The target was a DUF4367 domain-containing protein from Exiguobacterium: MIFILLIAGRAPLPLTFTTSFVPFKVNEPNYLPIETTNQYSNLVNLSQVKLVYENDVESLTIWTTTNLGWNHVTSWDESIELLDGSSGYYTEVDQTKMVSWQHENVEYAIDYSGSRLSKEELLKIASSIEK

The starting antibody Fv, numbered sequentially along each chain, was: VH: QVQLVQSGAEVKKPGASVKVSCKGSGYNFTDNPLHWVRQAPGQRLEWIGEIITIRGLTRYNQKFKGRVTLTVDISASTAYMELSSLRSEDTAVYYCARIPGKGPDPTIWGQGTLVTVSS VL: DVVMTQSPLSLPVTPGEPASISCRSSQSVLDVYGNSRLNWYLQKPGQSPQLLIYGGSNRASGVPDRFSGSGSGTDFTLKISRVEAEDVGVYYCMQHLIDPITFGQGTKVEIK

Backbone model:
């Protein structure tokens, strides 16, 4: 089955299909307080996967990559700690709330576009992603 | 093969605006944020801002106080920097660059665009 | 703004001899992951800057072994074990943890 190379990139794929083809773990959050009407994944490349959960008014994107430092952090970013003790960063840019952290040579980021979820809710979502 | 190619030199009068383009090739344009940096004659390099290309999100050096706008056209693999209300002290070479955080990213700077502001 | 202070600002060297450049930041540039957000660049005459070292101590791809970086937090050093004629140019340190991103004044390395 070699069709994967032909559909890699920006094509929307089922979440479990995309996550099975990269050499690193990509897990969904166990806590996701969004009423999802559309969800999909993208195999961006063999080092990066994007998961999207959205409805008409809000969107949450989870990035998983082995390209460490992909999500540039600056002094505007607030230091955070996840429930499992992993360190990371939080910021808000143009009303998009963003969390990023690293664990065992994998970088994760959550982008939330919407007004309903707080920073604390995003940290809970991030902490619910099994490593 | 990884390249950032910038638009040509510009000569402007005080009060005008300039828009510099930066076209990426040889890599997936959305893989890295793109930064803009300038260097006035005899001066240190100065960071202008960045655009997180896949997200379209921007961060600016406050020194430019709303005079700079960074944009991206992902389909054309091209980023733009527009600087308005030009002054003579804005005379500089302007660079676009990929600046790595951590990891094995190729680091590439564009060739530079000379912007001269004179009356 | 984080002030990046390089020393020396001018460094004439004899080919084959070592060179050392110091960079001090006014604040720590160590991120929560334990990485120093500190890069070294070389700008050769008439060229764009090119990356030599990232993360304080990691050589960029294609950079010769004679270049090495060390230090952590606020104090960083770039060393060239044996300077060659093509190493002429201005060396800059740069921090990219604390906005705005800031550069050192530059160290001009020249061959005697």
């Amino acid at each position: 089955m070699i069709f994967i190379l032909l559909i890699a990139g920006r094509a929307p794929l089922p979440l479990t299909f995309t996550t099975s083809f990269v050499p690193f773990k990509v897990n969904e959050p166990n806590y996701l307080p969004i009423e999802t009407t559309n969800q999909y994944s993208n195999l961006v490349n063999l080092s990066q996967v994007k998961l999207v959960y959205e409805n008409d008014v809000e969107s949450l994107t989870i990035w998983t990559t082995t390209n460490l430092g992909w999500n540039h952090v600056t002094s505007w970013d607030e230091s955070i700690e996840l429930l499992d003790g992993s360190s990371g960063y939080y910021t808000e840019v143009d009303q998009t709330k963003m969390v990023s952290w690293q664990h065992e040579n994998v970088e994760y980021a959550i982008d939330y576009s919407g007004s309903r979820l707080s920073k604390e809710e995003l940290l809970k979502i991030a902490s619910s992603i099994e490593k | 093969q990884v390249q950032l190619v910038q638009s040509g030199a510009e000569v402007k009068k005080p009060g005008a605006s300039v828009k510099v383009s930066c076209k990426g090739s040889g890599y997936n344009f959305t893989d890295n944020p793109l930064h803009w940096v300038r260097q006035a004659p005899g001066q240190r390099l100065e960071w202008i801002g960045e655009i997180i290309t896949i997200r379209g999100l921007t961060r600016y050096n406050q020194k430019f106080k709303g005079r700079v706008t960074l944009t991206v056209d992902i389909s054309a693999s091209t980023a733009y920097m527009e600087l308005s209300s030009l002054r003579s002290e804005d005379t500089a070479v302007y660079y676009c660059a990929r600046i790595p955080g951590k990891g094995p990213d190729p680091t590439i700077w564009g060739q530079g665009t000379l912007v001269t502001v004179s009356s | 703004d984080v002030v990046m202070t390089q020393s020396p600002l001018s460094l004439p060297v004899t080919p084959g001899e070592p060179a050392s450049i110091s960079c001090r930041s006014s604040q720590s540039v160590l991120d929560v992951y334990g990485n120093s957000r500190l890069n070294w660049y070389l700008q050769k005459p008439g060229q764009s800057p090119q990356l030599l070292i990232y993360g304080g101590s990691n050589r960029a791809s294609g950079v010769p072994d004679r270049f090495s970086g060390s230090g952590s937090g606020t104090d960083f050093t770039l060393k060239i074990s044996r300077v060659e004629a093509e190493d002429v140019g201005v060396y800059y340190c740069m921090q990219h943890l604390i906005d705005p991103i800031t550069f050192g004044q530059g160290t001009k390395v020249e061959i005697k």

All structures and binding effects here are model predictions, and experiments might show something different.

The first design made the substitution VL D99→S in CDR-L3. The aspartate had hydrogen-bonded to target T74, rested against T74 and W76, and bonded to S75 through its backbone (residues without VH or VL are the target's). Predicted affinity was higher, and this design became the incumbent. The serine only grazed S75 and W76, but the Fv shifted, gaining hydrogen bonds from VH E50 to T74 and VH R59 to T91. A smaller, neutral residue may have allowed a better overall fit.

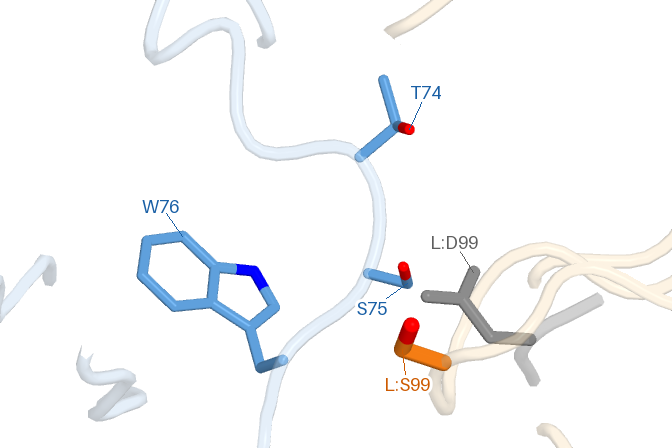
VL D99→S beside target T74, S75 and W76, with the old side chain gray, the new one orange and target residues blue. In every panel, a dashed line is a polar contact in that particular model; only those that persist from model to model count as bonds in the text.

The next design combined VL D31→T and VL Y33→N in CDR-L1. Both original residues lay against Y89, and the tyrosine also reached W101 and Q102. The pair was predicted to impair binding severely. No reliable pose emerged, so the new contacts were unknown. Losing the broad aromatic surface was a plausible cause, though the two substitutions were not separated.

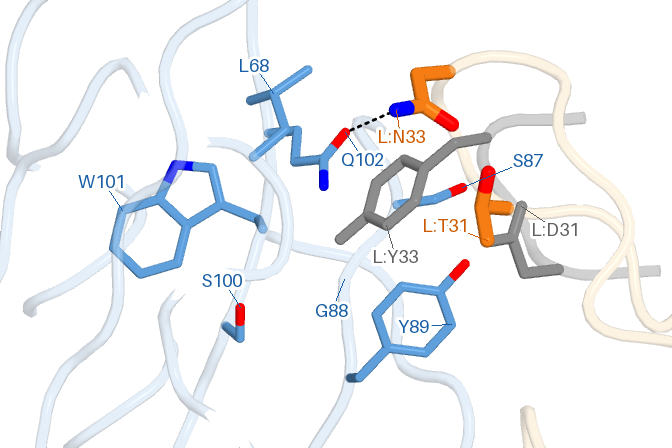
VL D31→T and VL Y33→N, with target Y89, W101 and Q102.

VH D31→N, VH P33→Y and VL V32→F were tried together. The aspartate had brushed W70 and the proline had contacted H72, while the valine lay along S87, G88 and Y89, its backbone bonded to Y89. The combination was computed to be strongly unfavorable. The Fv could not be placed with confidence; either new ring may have been too bulky for its site.

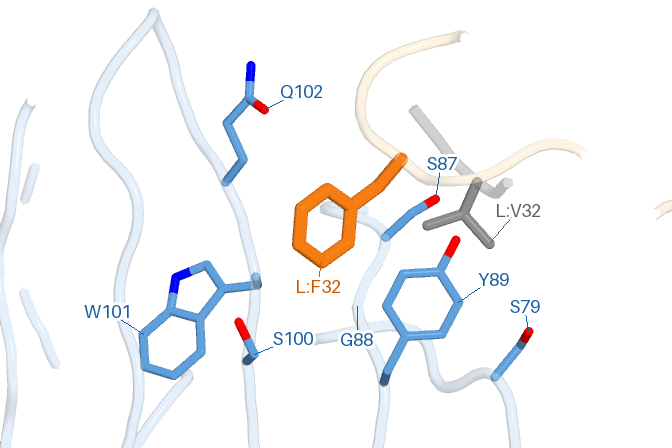
VL V32→F near target S87, G88 and Y89.

VH D31→S alone replaced the CDR-H1 aspartate that brushed W70. It was predicted to be tolerated, with essentially no change in binding, and the incumbent stayed. The serine made only a glancing contact with H72, suggesting that neither side chain contributed much.

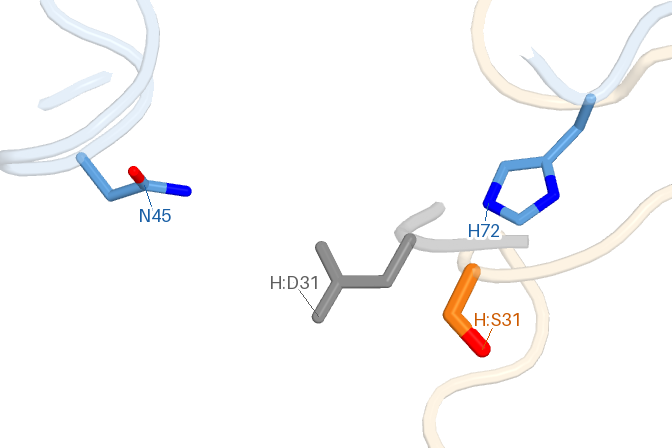
VH D31→S, with target N45 and H72.

Another design paired VL V32→S with VL L97→W. The valine had covered the strand from S87 to Y89, and the leucine had touched Y89 while sharing a backbone hydrogen bond with W76. Predicted affinity was lower than the incumbent's. The serine kept only Y89. The tryptophan spread across V73, T74, S75 and Y89, with its backbone now paired to S75, and VL Y33 lost W101. The added surface apparently did not make up for reduced strand contact or the altered backbone pairing.

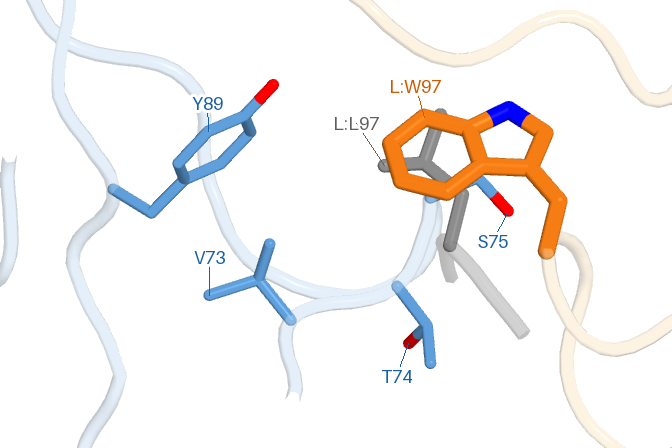
VL L97→W among target V73, T74, S75 and Y89.

VH R55→Y in CDR-H2 came with VH K102→Y and VH G103→N in CDR-H3. The arginine had formed a salt bridge with D111, hydrogen-bonded to N71 and lain against W63 and M98. The lysine had touched L68, and the glycine had no consistent partner. The set was predicted to boost binding, and all three were carried forward. VH Y55 hydrogen-bonded to W63 and D111 and contacted H72 and M98. Both CDR-H3 residues met G69, and VH N103 bonded to N67. A ring tipped with a hydroxyl seemed suited to the partly aromatic, partly acidic patch at W63 and D111, but the gain could also have come from CDR-H3.

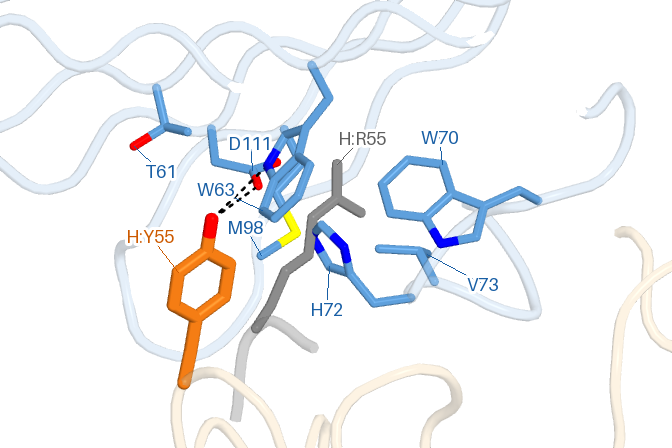
VH R55→Y, with target W63, H72, M98 and D111.

On that background came VH L57→F and VH I99→Y. The leucine had sat against V93, D94 and T96, and the isoleucine's backbone had bonded to T74. These substitutions were predicted to diminish binding. In a shifted pose, the phenylalanine touched only V93, the tyrosine found no lasting contact, and VH H35 lost its hold on T74. The larger side chains may have nudged the Fv out of place.

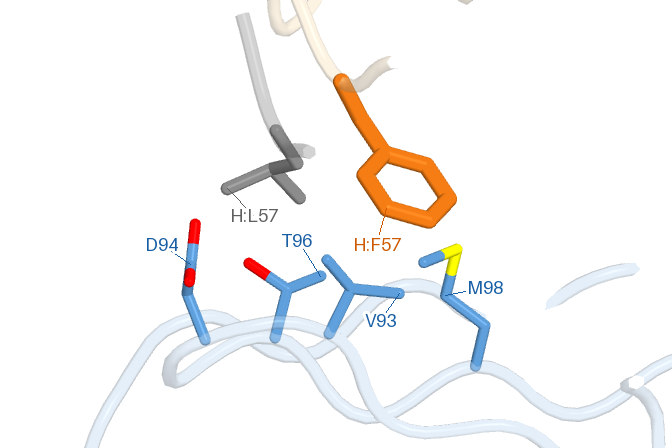
VH L57→F near target V93, D94, T96 and M98.

VH Y55→W and VH R59→L changed two CDR-H2 residues. The tyrosine had bonded to W63 and D111. The arginine had made a salt bridge with D77, bonded to T91 and the S75 backbone, and touched V93. Predicted affinity was far lower, and no dependable pose was found. Leucine could supply none of the arginine's polar side-chain interactions, and tryptophan was larger than tyrosine and lacked its hydroxyl, so either could have been responsible.

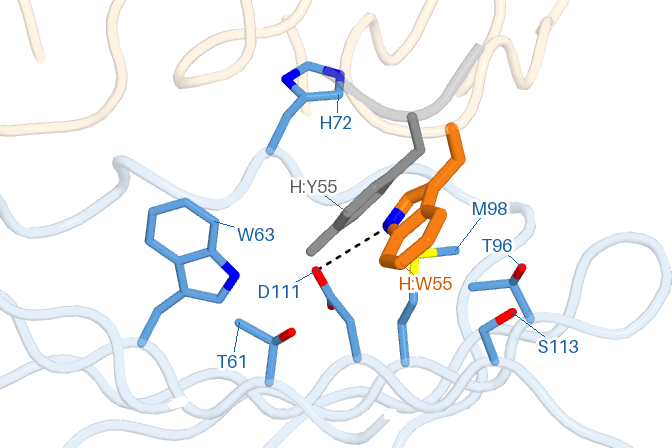
VH Y55→W, with target W63, H72, M98 and D111.

The following design made the adjacent substitutions VH L57→K and VH T58→A. The leucine had contacted V93, D94 and T96, and the threonine had bonded to D94 through both backbone and side chain. The pair was computed to be favorable and became part of the incumbent. The lysine lay along D94 and hydrogen-bonded to its backbone and to T96, while the alanine skimmed V93 and D94. Elsewhere, VH P33 and VH I52 reached V73, and the VH D31 backbone bonded to W70. Lysine probably suited this polar spot by adding an amine to a chain that could still pack, although the alanine's share was unknown.

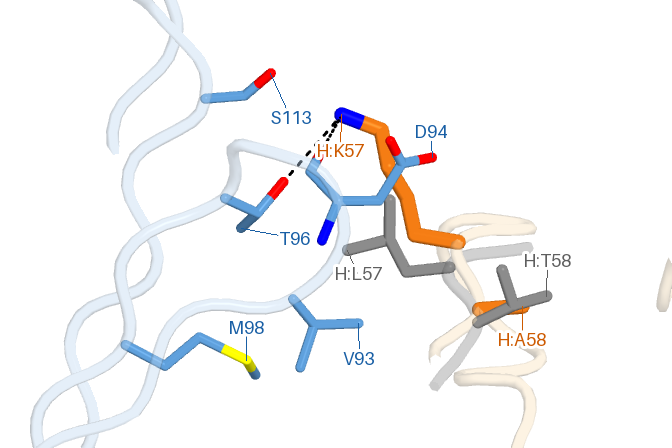
VH L57→K and VH T58→A beside target V93, D94 and T96.

VH H35→T replaced a CDR-H1 histidine that touched and hydrogen-bonded to T74. Predicted affinity was about the same, so the incumbent kept its histidine. The threonine scarcely reached T74, and VH R59 lost its salt bridge with D77. New hydrogen bonds from VH E50 to T74 and VH K57 to S113 may have offset the losses.

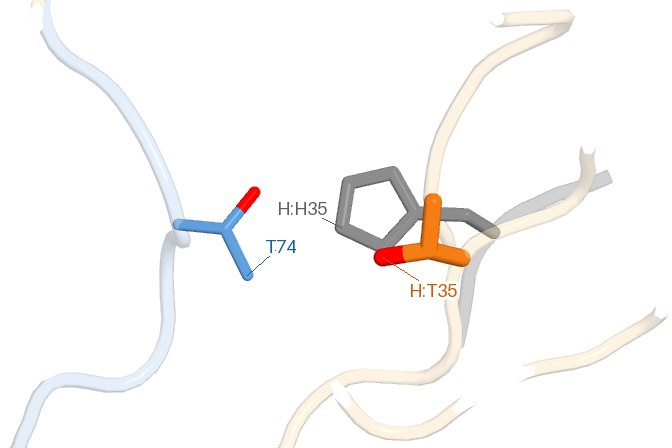
VH H35→T next to target T74.

VH P33→S was combined with VL V32→P and VL Y33→F. The original proline had rested on H72 and V73, the valine on S87 and Y89, and the tyrosine on Y89, W101 and Q102. This design was predicted to be highly damaging to binding. The serine gained hydrogen bonds to H72 and T74, and both VL positions kept their packing partners, but the backbone bonds from VL 32 to Y89 and VH D31 to W70 disappeared. Proline's lack of an amide hydrogen could explain the first loss, though the contacts did not clearly account for so large an effect.

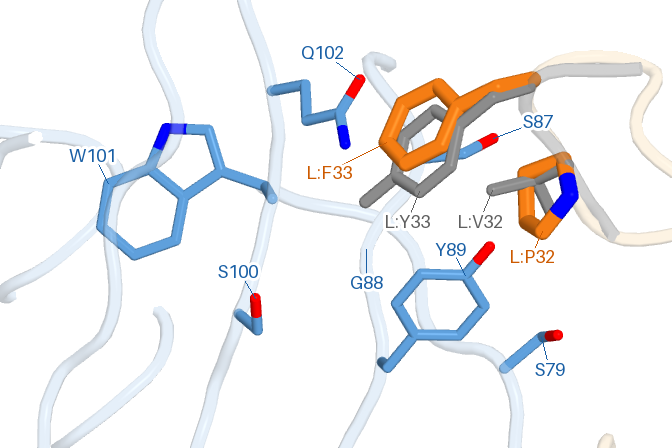
VL V32→P and VL Y33→F, with target S87, Y89, W101 and Q102.

VH P33→S appeared again, now with VH Y55→K and VL I98→K. The proline had contacted H72 and V73, the tyrosine had bonded to W63 and D111, and the isoleucine had lightly touched S75, W76 and D77. The three were predicted to impair binding. VH K55 formed a salt bridge with D111, bonded to N71 and lay against W63 and W70. The serine had no stable contact, VL K98 only grazed S75, and VH H35 lost T74. As with the earlier arginine, pairing a charge with D111 seemed less useful than tyrosine's ring and hydroxyl, but neither comparison isolated that position.

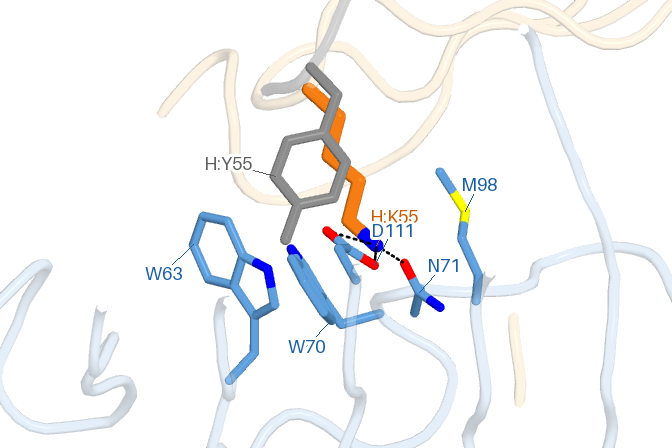
VH Y55→K with target W63, W70, N71 and D111, the old binder overlaid on the new pose.

A further design made VL D31→N, VL V32→I and VL Y33→E. All three original residues had touched Y89, with the valine also on S87 and the tyrosine on W101 and Q102. The result was a much lower predicted affinity. The isoleucine preserved the valine's contacts, backbone bond included. The asparagine and glutamate made only faint contact, and the glutamate no longer reached W101. Putting a charge where a ring had met two aromatic residues was the likeliest cause.

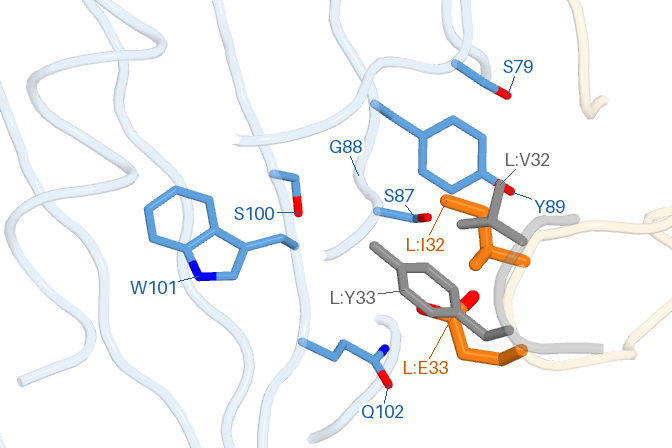
VL V32→I and VL Y33→E near target S87, Y89, W101 and Q102.

VH K57→L was tried with VL L97→Q and VL I98→K. The lysine had bonded to D94 and T96, the leucine had touched Y89 and paired with the W76 backbone, and the isoleucine had brushed S75 through D77. The design was computed to be unfavorable. VH L57 contacted V93, D94 and T96 without hydrogen bonds, VL Q97 bonded to Y89 but lost the W76 pairing, and VL K98 hardly met W76. The missing bonds on either chain could have contributed.

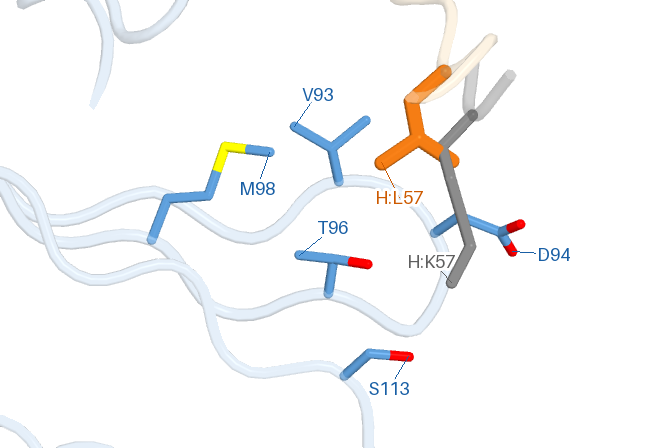
VH K57→L, with target V93, D94 and T96.

The best design carried VL D99→S, VH R55→Y, VH L57→K, VH T58→A, VH K102→Y and VH G103→N. Its predicted affinity was far higher than that of the start, and its sequence was: VH: QVQLVQSGAEVKKPGASVKVSCKGSGYNFTDNPLHWVRQAPGQRLEWIGEIITIYGKARYNQKFKGRVTLTVDISASTAYMELSSLRSEDTAVYYCARIPGYNPDPTIWGQGTLVTVSS VL: DVVMTQSPLSLPVTPGEPASISCRSSQSVLDVYGNSRLNWYLQKPGQSPQLLIYGGSNRASGVPDRFSGSGSGTDFTLKISRVEAEDVGVYYCMQHLISPITFGQGTKVEIK

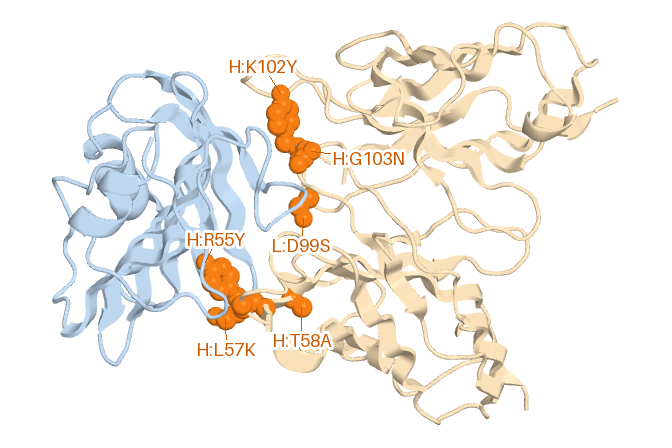
The final complex, with the target pale blue, the binder pale orange and side chains that differ from the start as orange spheres.

Overall, the predictions favored a binder that held both the target's strands and its loop from L68 to W76. On the strands, they favored tyrosine at VL 33 against Y89, W101 and Q102, and a compact hydrophobic residue at VL 32 with a backbone free to bond to Y89. In CDR-H2, they favored tyrosine at VH 55 for W63 and D111, lysine at VH 57 for D94 and T96, and arginine at VH 59 for D77 and T91. Along the loop, the preferred arrangement had a small neutral residue at VL 99 and leucine at VL 97, both paired with the W76 backbone, plus VH P33 and VH I52 on H72 and V73, and VH Y102 on L68 and G69. VH 31 tolerated serine, and VH 35 threonine.

The designs predicted to bind less well put polar residues at VL 33, proline or serine at VL 32, or bulkier rings at VL 32, VL 97, VH 33, VH 57 or VH 99, or else gave up the CDR-H2 hydrogen bonds. Most of these preferences rested on grouped substitutions, so they were firmer for the combinations than for any one residue.